Designing a nanobody against a Bacteroidales thioredoxin

The target is a thioredoxin from Bacteroidales, a member of a family of small redox proteins.

Target sequence: MGKLLVLIALCLDMTACSNSGESRQPEAAKAKGDVVEVLYFHGKQRCATCIAIEKYTKELLAAQYGAQQRDSMLVFRNVDLTEEKQLADKYEVTWSSLVVVDHNADGSEKPVNMTDFAFRNARKSPDKFKAGLARQIDEMLKD

Starting nanobody: EVQLVESGGGVVQPGGSLRLSCVASRITFSIILMAWYRQTPGNQRDWLATILLNGRTKYADSVKGRFTVSRDNAKNTVYLQMNSLRPEDTALYYCRDNIWGYWGQGTLVTVSS

Structure prediction before any mutation:
């Protein structure tokens, strides 16, 4: 009789599969409410490197992240800085920038600014650009 | 510019149920990551539940098992079904678009006898 508290604690550990009906079973243990957002900011004038960053980002996402985009785990946004000033201010962006954001279920965010990497690589080394962007996306999707 | 409007708040007895709605309008994008929060006077807004566009959900421990979030994508509407309500659930309830950071105006829930 005296160890009912221990039994109650063990029963609580067992409740994962007895979740409410429409709220479904717990999402996979690794699954989060996370959404990865790929933000490409640009001005009205588009330089050759700016165009390359957009092109190769879209190519990567179409080639490797179709399922994630379809499931809304990954969102791409092509942002005109002059029209979306609040968004640009939020990420402290004043010129062409590539920012990847991990959005957590509780509303917290983890932005990673990849602008320098993108400008160094997108035109001269597109495969390196795609690989580095994919690594960043995969890391955010994993955690 | 996005507008989020909550409704369905009111006065209910302990043990009762309420269903809140959050309608999104004036949107130029899909409402992808929607969440419910609540706030009591003098305190920060507490996260309660989140629902993704594809229907996946997450809950704060304080409401898991009692509250259920759902969505109707055709209506740009998110719902919070609140069951087994307690006096400590009395608060202003807000929906939020957690991608874009927009808040609704809030709807008041009072749980009292």
């Amino acid at each position: 009789m005296g160890k009912l508290l221990v039994l109650i604690a063990l029963c609580l550990d067992m409740t994962a599969c007895s979740n409410s009906g429409e709220s479904r079973q717990p999402e996979a243990a690794k699954a989060k409410g996370d959404v990865v957002e790929v933000l490409y900011f640009h001005g009205k004038q588009r330089c050759a490197t700016c165009i390359a960053i957009e092109k190769y980002t879209k190519e990567l996402l179409a080639a490797q992240y179709g399922a994630q985009q379809r499931d809304s785990m990954l969102v791409f946004r092509n942002v005109d800085l002059t029209e979306e000033k609040q968004l640009a201010d939020k990420y402290e962006v004043t010129w062409s920038s590539l920012v990847v954001v991990d959005h957590n279920a509780d509303g917290s965010e983890k932005p990673v600014n990849m602008t320098d990497f993108a400008f160094r690589n997108a035109r001269k080394s597109p495969d390196k650009f795609k690989a580095g962007l994919a690594r960043q996306i995969d890391e955010m999707l994993k955690d | 510019e996005v507008q989020l409007v909550e409704s369905g708040g009111g006065v209910v007895q302990p043990g009762g149920s309420l269903r809140l709605s959050c309608v999104a309008s004036r949107i130029t994008f899909s409402i992808i990551l929607m969440a419910w929060y609540r706030q009591t006077p003098g305190n920060q807004r507490d996260w309660l539940a989140t629902i993704l566009l594809n229907g996946r959900t997450k809950y704060a421990d304080s409401v898991k098992g009692r509250f259920t979030v759902s969505r109707d994508n055709a209506k740009n509407t998110v719902y919070l079904q609140m069951n087994s309500l307690r006096p400590e659930d009395t608060a202003l309830y807000y929906c939020r678009d957690n991608i874009w950071g927009y808040w609704g105006q809030g709807t008041l829930v009072t749980v009292s006898s």

The site includes the target's strand residues Val35, Glu37, Val75, Arg77 and His103, its loop residues Gly33, Ser72, Ala105 and Asp106, and helical Asp71. Numbering runs sequentially along each chain, without an antibody scheme. All structures, and all verdicts on binding, come from computation rather than measurement. Each step makes replacements in the working design, the best nanobody so far.

Step 1. Binder Ile32 in CDR1 rests on target Val35 and Val75, while Thr50 in CDR2 hydrogen-bonds to the backbone of target Ala105. Will the target be bound less tightly after I32T+T50V?

Result: Yes, far less tightly in the prediction, and no reliable pose emerges. Thr puts a hydroxyl against nonpolar valines and Val removes a hydrogen-bonding one, so either could be responsible.

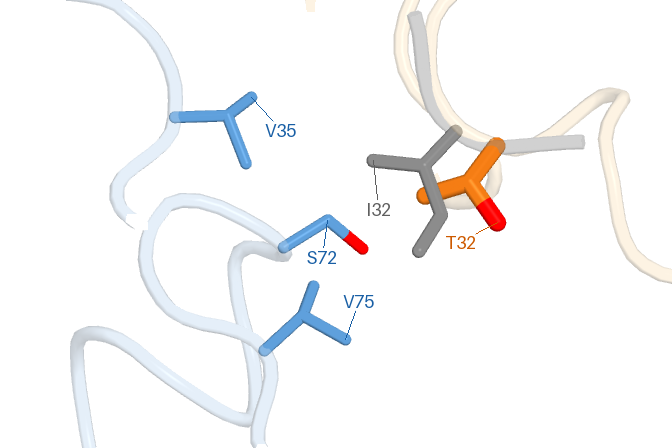
I32T near target Val35, Ser72 and Val75, with the old side chain gray, the new one orange and target residues blue. The close-ups each come from a single predicted structure, whose polar contacts are dashed; the discussion ignores those that don't recur across predictions.

Step 2. Binder Leu33 in CDR1 touches target Val35, and Ile99 in CDR3 touches target Val35 and His103. Which binds more strongly, L33M+I99K or the working design?

Result: The working design is predicted to be stronger. The pose moves, and Met33 adds contacts with target His103 through Ala105. Lys99 forms a salt bridge with target Glu37 but nears positive Arg77, which may help offset the gain.

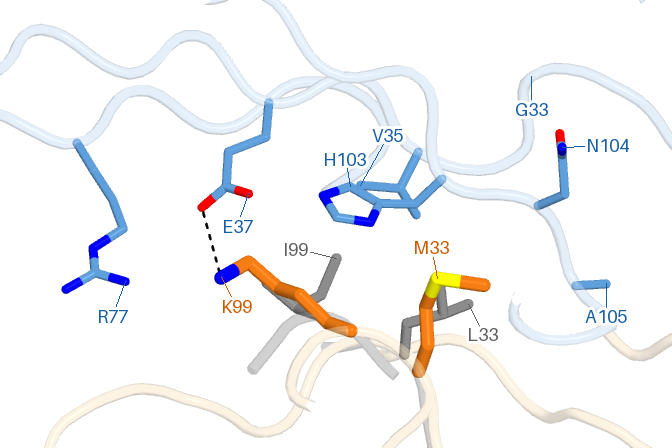
I99K and L33M near target Val35, Glu37, Arg77 and His103.

Step 3. Binder Tyr59 in CDR2 touches target Ser23, Asn98 in CDR3 touches target Gly107, and Ile99 meets target Val35 and His103. Does Y59W+N98K+I99L raise binding?

Result: It doesn't; predicted binding falls sharply. With no dependable pose, the replacements cannot be judged separately.

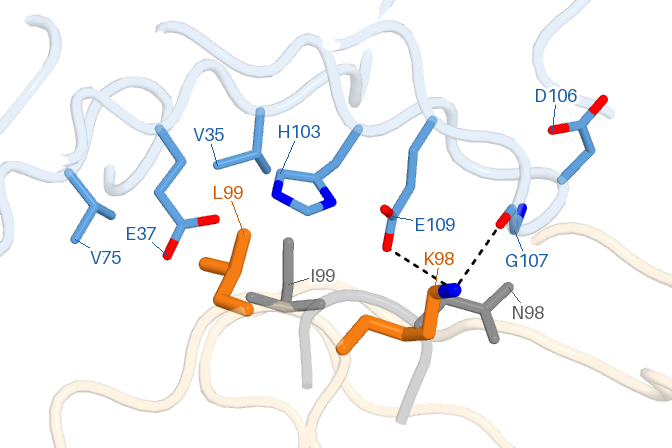
I99L and N98K near target Val35, His103 and Gly107.

Step 4. Binder Leu33 lies against target Val35, while Gly55 in CDR2 has no lasting contact. Will L33Y+G55S loosen the hold on the target?

Result: Yes, greatly, by prediction, leaving the placement uncertain. An aromatic ring may crowd the space beside target Val35, or losing glycine may strain CDR2.

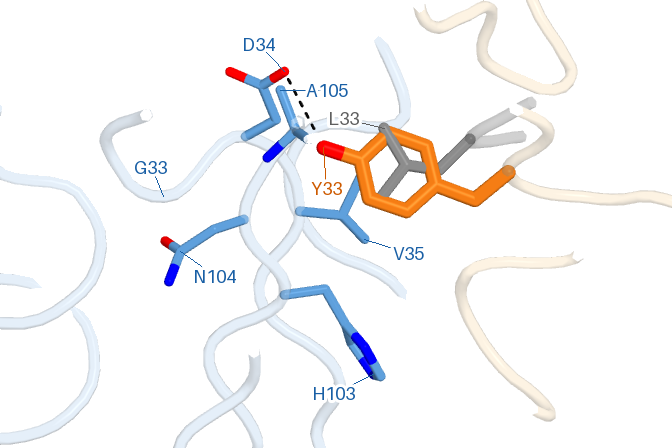
L33Y near target Gly33, Val35 and His103.

Step 5. Binder Leu33 contacts target Val35, and Asn54 in CDR2 hydrogen-bonds to the backbone of target Asp71. How does L33T+N54T rank against the working design?

Result: The working design is predicted to bind far more strongly, and the variant finds no convincing pose. Thr is short and branches near the backbone, so it may lack the reach needed at either position.

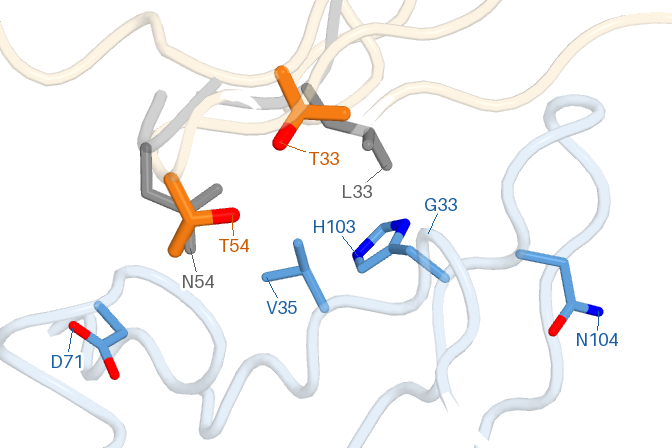
L33T and N54T, with the designs overlaid, near target Val35 and Asp71.

Step 6. Binder Ile32 covers target Val35 and Val75, Gly55 makes no stable contact, and Asn98 meets target Gly107. Does I32R+G55T+N98K improve binding?

Result: It doesn't; computed binding drops steeply, with no trustworthy pose. A charge against the valines is one plausible cause among several.

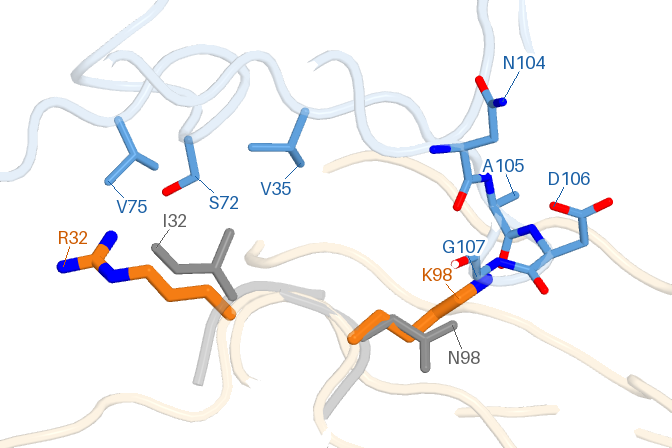
N98K and I32R, with the designs overlaid, near target Val35, Val75 and Gly107.

Step 7. Binder Leu33 and Asn98 touch target Val35 and Gly107, respectively. Will binding be weaker after L33P+N98K?

Result: Yes, much weaker in the prediction, and the pose is unresolved. Proline may distort CDR1. Lys98 has appeared only in poor variants, but never alone.

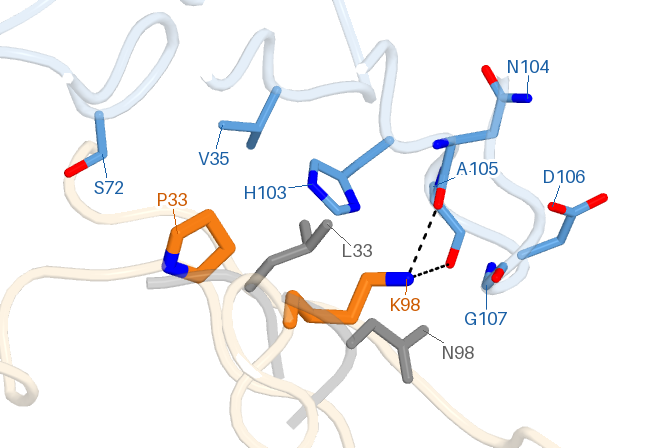
N98K and L33P near target Val35, Asp106 and Gly107.

Step 8. Binder Thr50 bonds to the backbone of target Ala105, and Ile99 sits on target Val35 and His103. Which is stronger, T50R+I99L or the working design?

Result: The variant is predicted to be stronger and becomes the working design. In a shifted pose, Arg50 forms a salt bridge with target Asp34, and Leu99 contacts target Glu37, Val75 and His103, although Ile32 leaves target Val35. Charge pairing or a better nonpolar fit could explain the gain.

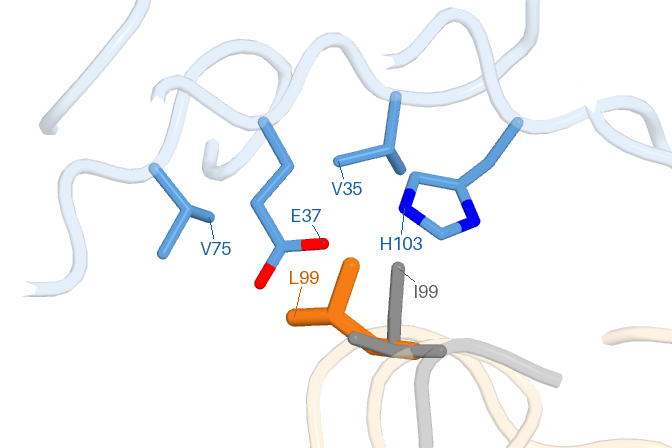
I99L near target Val35, Glu37, Val75 and His103.

Step 9. Binder Arg50 pairs with target Asp34, Arg56 in CDR2 grazes target Met73, and Trp100 in CDR3 leans on target Arg77. Does R50T+R56N+W100R raise binding?

Result: It does, by prediction, and this becomes the working design. Thr50 regains its bond to target Ala105, and Asn56 has no steady partner. Arg100 forms a salt bridge with target Glu37, perhaps outweighing repulsion from nearby Arg77. The pose also moves, bringing binder Phe29 onto target Arg77, Leu52 onto target Val35 and Asn54 back to target Asp71, so the credit cannot be assigned.

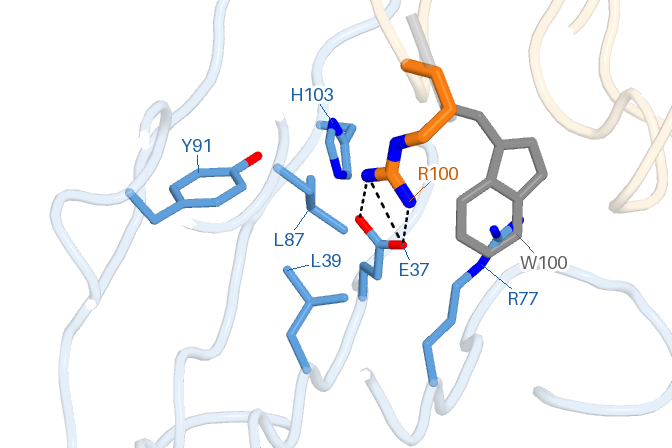
W100R near target Glu37, Arg77 and Leu87.

Step 10. Binder Phe29 in CDR1 rests on target Arg77, and Leu33 on target Val35. Will the target be held less tightly after F29Y+L33Q?

Result: Yes, far less tightly, as modelled. Tyr29 hydrogen-bonds to target Glu84 instead, and Gln33 only brushes target Val35. CDR2 loses its hold on target Asp71, and Leu52 slips off target Val35. The new hydroxyl may draw the nanobody into a poorer position.

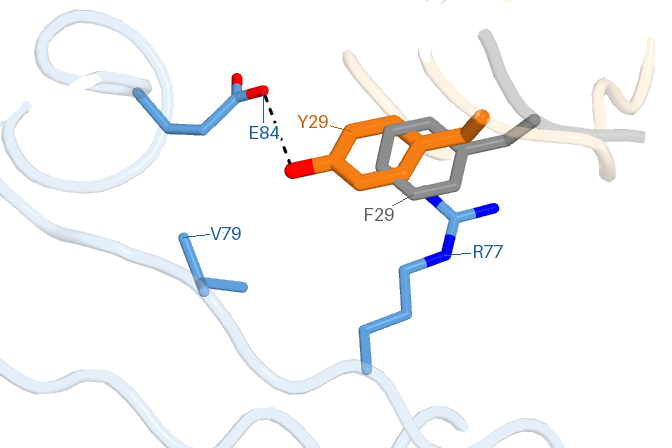
F29Y near target Arg77, Val79 and Glu84.

Step 11. Binder Asn54 bonds to the backbone of target Asp71, and Arg100 pairs with target Glu37. Which binds better, N54G+R100G or the working design?

Result: The working design has the stronger predicted binding. The pose shifts and neither glycine keeps a stable contact, so the lost polar links probably account for the decline.

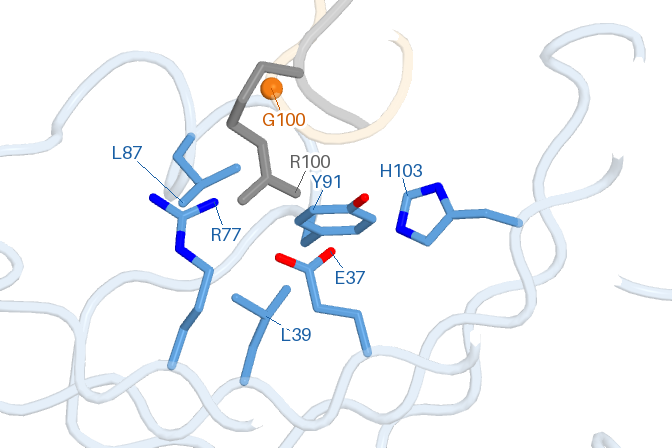
R100G near target Glu37, Arg77 and Leu87.

Step 12. Binder Leu53 in CDR2 touches target Ser72, beside Asn54 on target Asp71. Does L53Y+N54H strengthen binding?

Result: It doesn't; it lowers predicted binding. The pose changes, yet Tyr53 still meets target Ser72 and His54 bonds to the backbone of target Arg70 and Asp71. These contacts do not explain the loss.

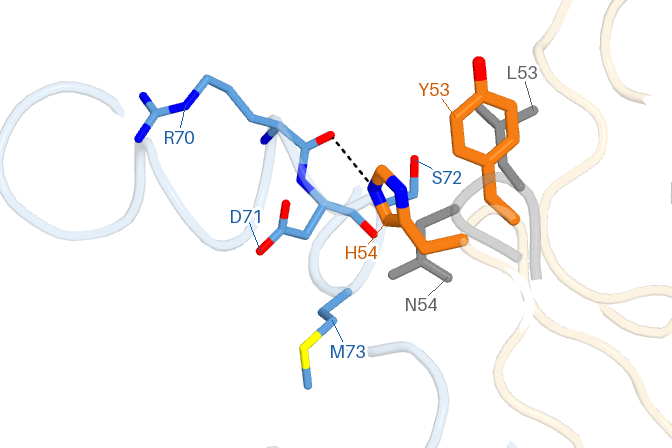
N54H and L53Y near target Arg70, Asp71 and Ser72.

Step 13. Binder Phe29 contacts target Arg77, and Ile32 contacts target Val75. Will F29D+I32M weaken binding?

Result: Yes, the predicted loss is large. Met32 stays on target Val75, but Asp29 finds no steady partner despite the prospect of pairing with arginine. As the pose moves, binder Leu53 leaves target Ser72 and Arg100 loses its salt bridge. Flat ring packing may suit target Arg77 better than a short acid.

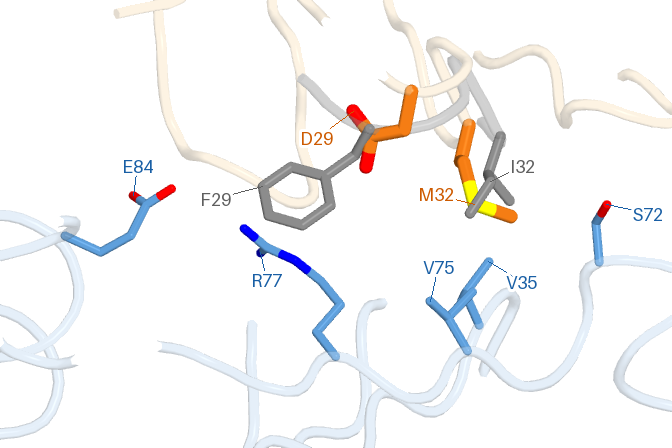
I32M and F29D near target Val35, Val75 and Arg77.

Step 14. Binder Leu52 in CDR2 lies on target Asp34 and Val35. Its loop neighbor Lys58 touches target Ala31 and Ala105 and pairs with target Asp34, while Arg96 in CDR3 skims target Gly107. How does L52F+K58R+R96L compare with the working design?

Result: The working design is predicted to be far stronger, and the variant cannot be placed reliably. Bulkier CDR2 side chains may crowd the site, though the change at 96 could also matter.

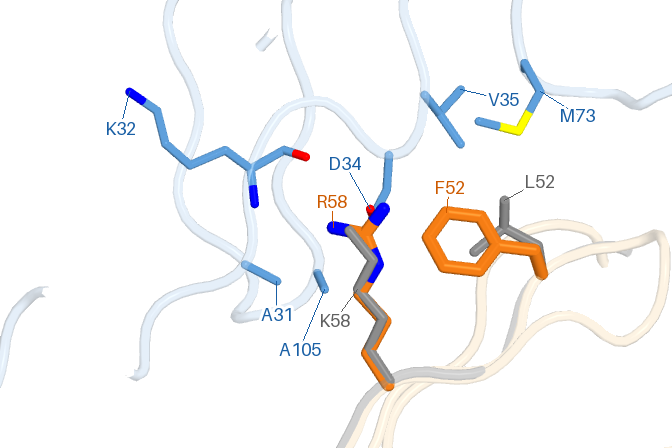
K58R and L52F, with the designs overlaid, near target Asp34, Val35 and Ala105.

Step 15. Binder Ser30 in CDR1 has no regular contact, Leu53 touches target Ser72, and Arg100 pairs with target Glu37. Does S30W+L53N+R100N raise binding?

Result: It doesn't; predicted binding is much lower. Trp30 finds no partner, while Asn53 and Asn100 hydrogen-bond to target Ser72 and Arg77, respectively. These bonds apparently cannot repay the lost salt bridge and packing, including that of binder Phe29, as the pose shifts.

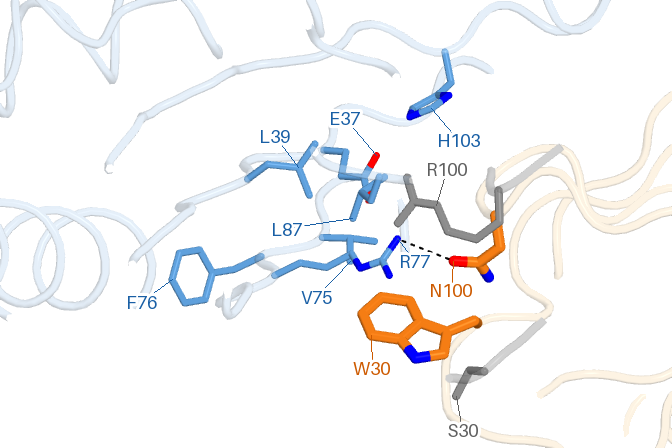
R100N and S30W near target Glu37, Val75 and Arg77.

Step 16. Binder Ile31 in CDR1 makes no lasting contact, and Leu33 rests on target Val35. Will the target be bound less tightly after I31L+L33Q?

Result: No, more tightly in the prediction, and this becomes the working design. Gln33 keeps the Val35 contact and hydrogen-bonds to the backbone of target Gly33 and His103, while Leu99 settles onto target Val35. Leu31 has no steady contact, so glutamine is the likelier contributor. That casts suspicion on F29Y in step 10.

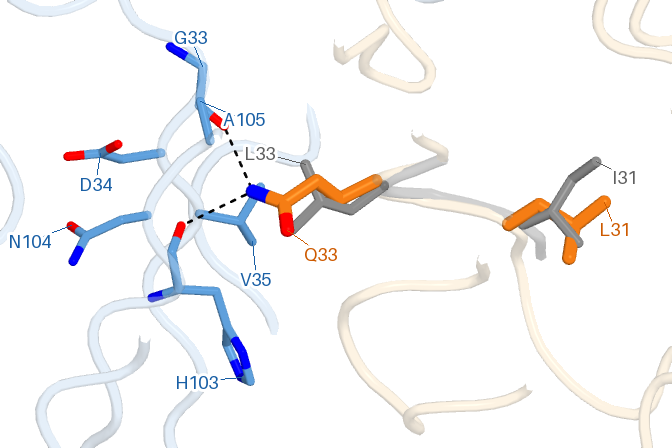
L33Q and I31L, with the designs overlaid, near target Gly33, Val35 and His103.

Step 17. Binder Ile32 covers target Val35 and Val75, while Asn98 lightly brushes the target loop around Gly107. Which binds more strongly, I32V+N98H or the working design?

Result: Neither; their predicted binding is about equal, so the working design stays. Val32 keeps both valine contacts, and His98 rests on target Gly107. Binder Phe29 leaves target Arg77 and Arg100 loses its salt bridge, but new contacts from Asn54, Leu99 and Arg100 may compensate.

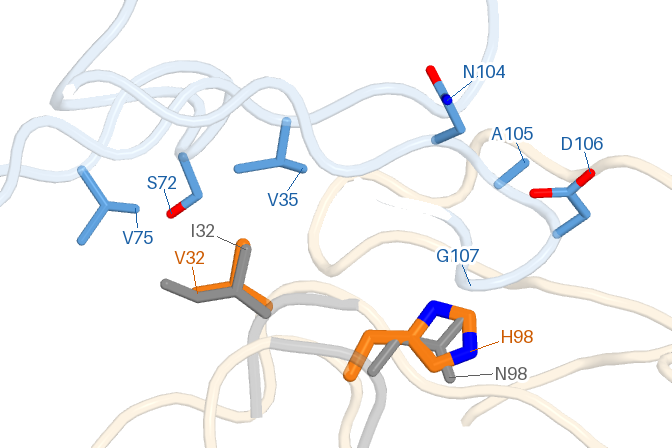
N98H and I32V near target Val35, Val75 and Gly107.

Step 18. Binder Ile32 touches target Val35 and Val75, Asn54 bonds to the backbone of target Asp71, and Gly55 has no steady partner. Does I32L+N54D+G55W improve binding?

Result: It doesn't; predicted binding falls a long way. Leu32 keeps only target Val75, and Trp55 gains no stable contact. Asp54 loses the hydrogen bond and sits near the like charge of target Asp71, a likely source of repulsion.

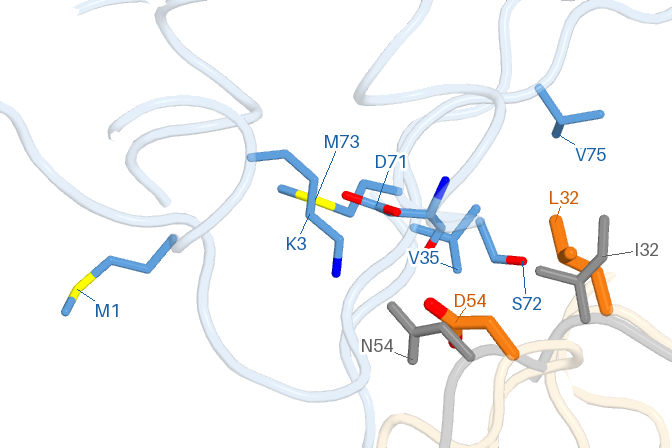
N54D and I32L near target Val35, Asp71 and Val75.

The best design comes from step 16 and carries I31L+L33Q+R56N+I99L+W100R. It is predicted to bind far better than the start, with a confidently modelled interface.

Final nanobody: EVQLVESGGGVVQPGGSLRLSCVASRITFSLIQMAWYRQTPGNQRDWLATILLNGNTKYADSVKGRFTVSRDNAKNTVYLQMNSLRPEDTALYYCRDNLRGYWGQGTLVTVSS

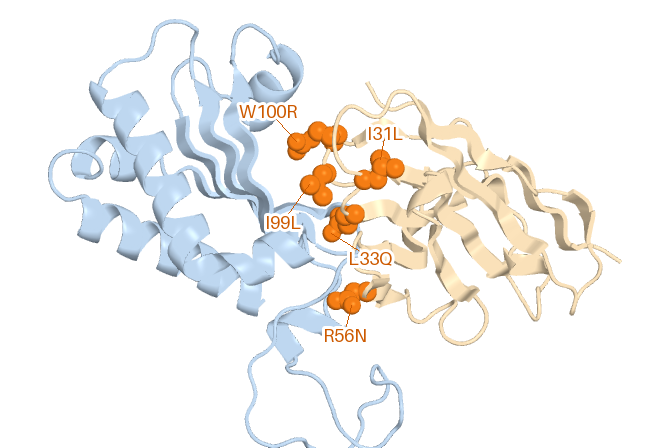
The final complex, with the target pale blue, the binder pale orange and the changed side chains as orange spheres.

The predictions favor nonpolar cover for target Val35, Val75 and His103: Ile or Val at binder position 32, and Leu at 52 and 99. Around this patch they favor bonds to the target's backbone, from binder Gln33 to Gly33 and His103, Asn54 to Asp71, Asn56 to Lys30, Thr50 and framework Trp47 to Ala105, and framework Tyr37 to Asp106. Binder Leu53 suits target Ser72, Phe29 suits target Arg77, and Arg100 suits target Glu37, although step 17 suggests that the last two contacts can be traded for others.

The predictions disfavor an acid facing target Asp71, polar residues at binder position 32, Tyr or Asp at 29, Lys at 98 or 99, and larger rings at 52 or 53. Gly55 appears best kept. Because every replacement came with others, these preferences remain inferences.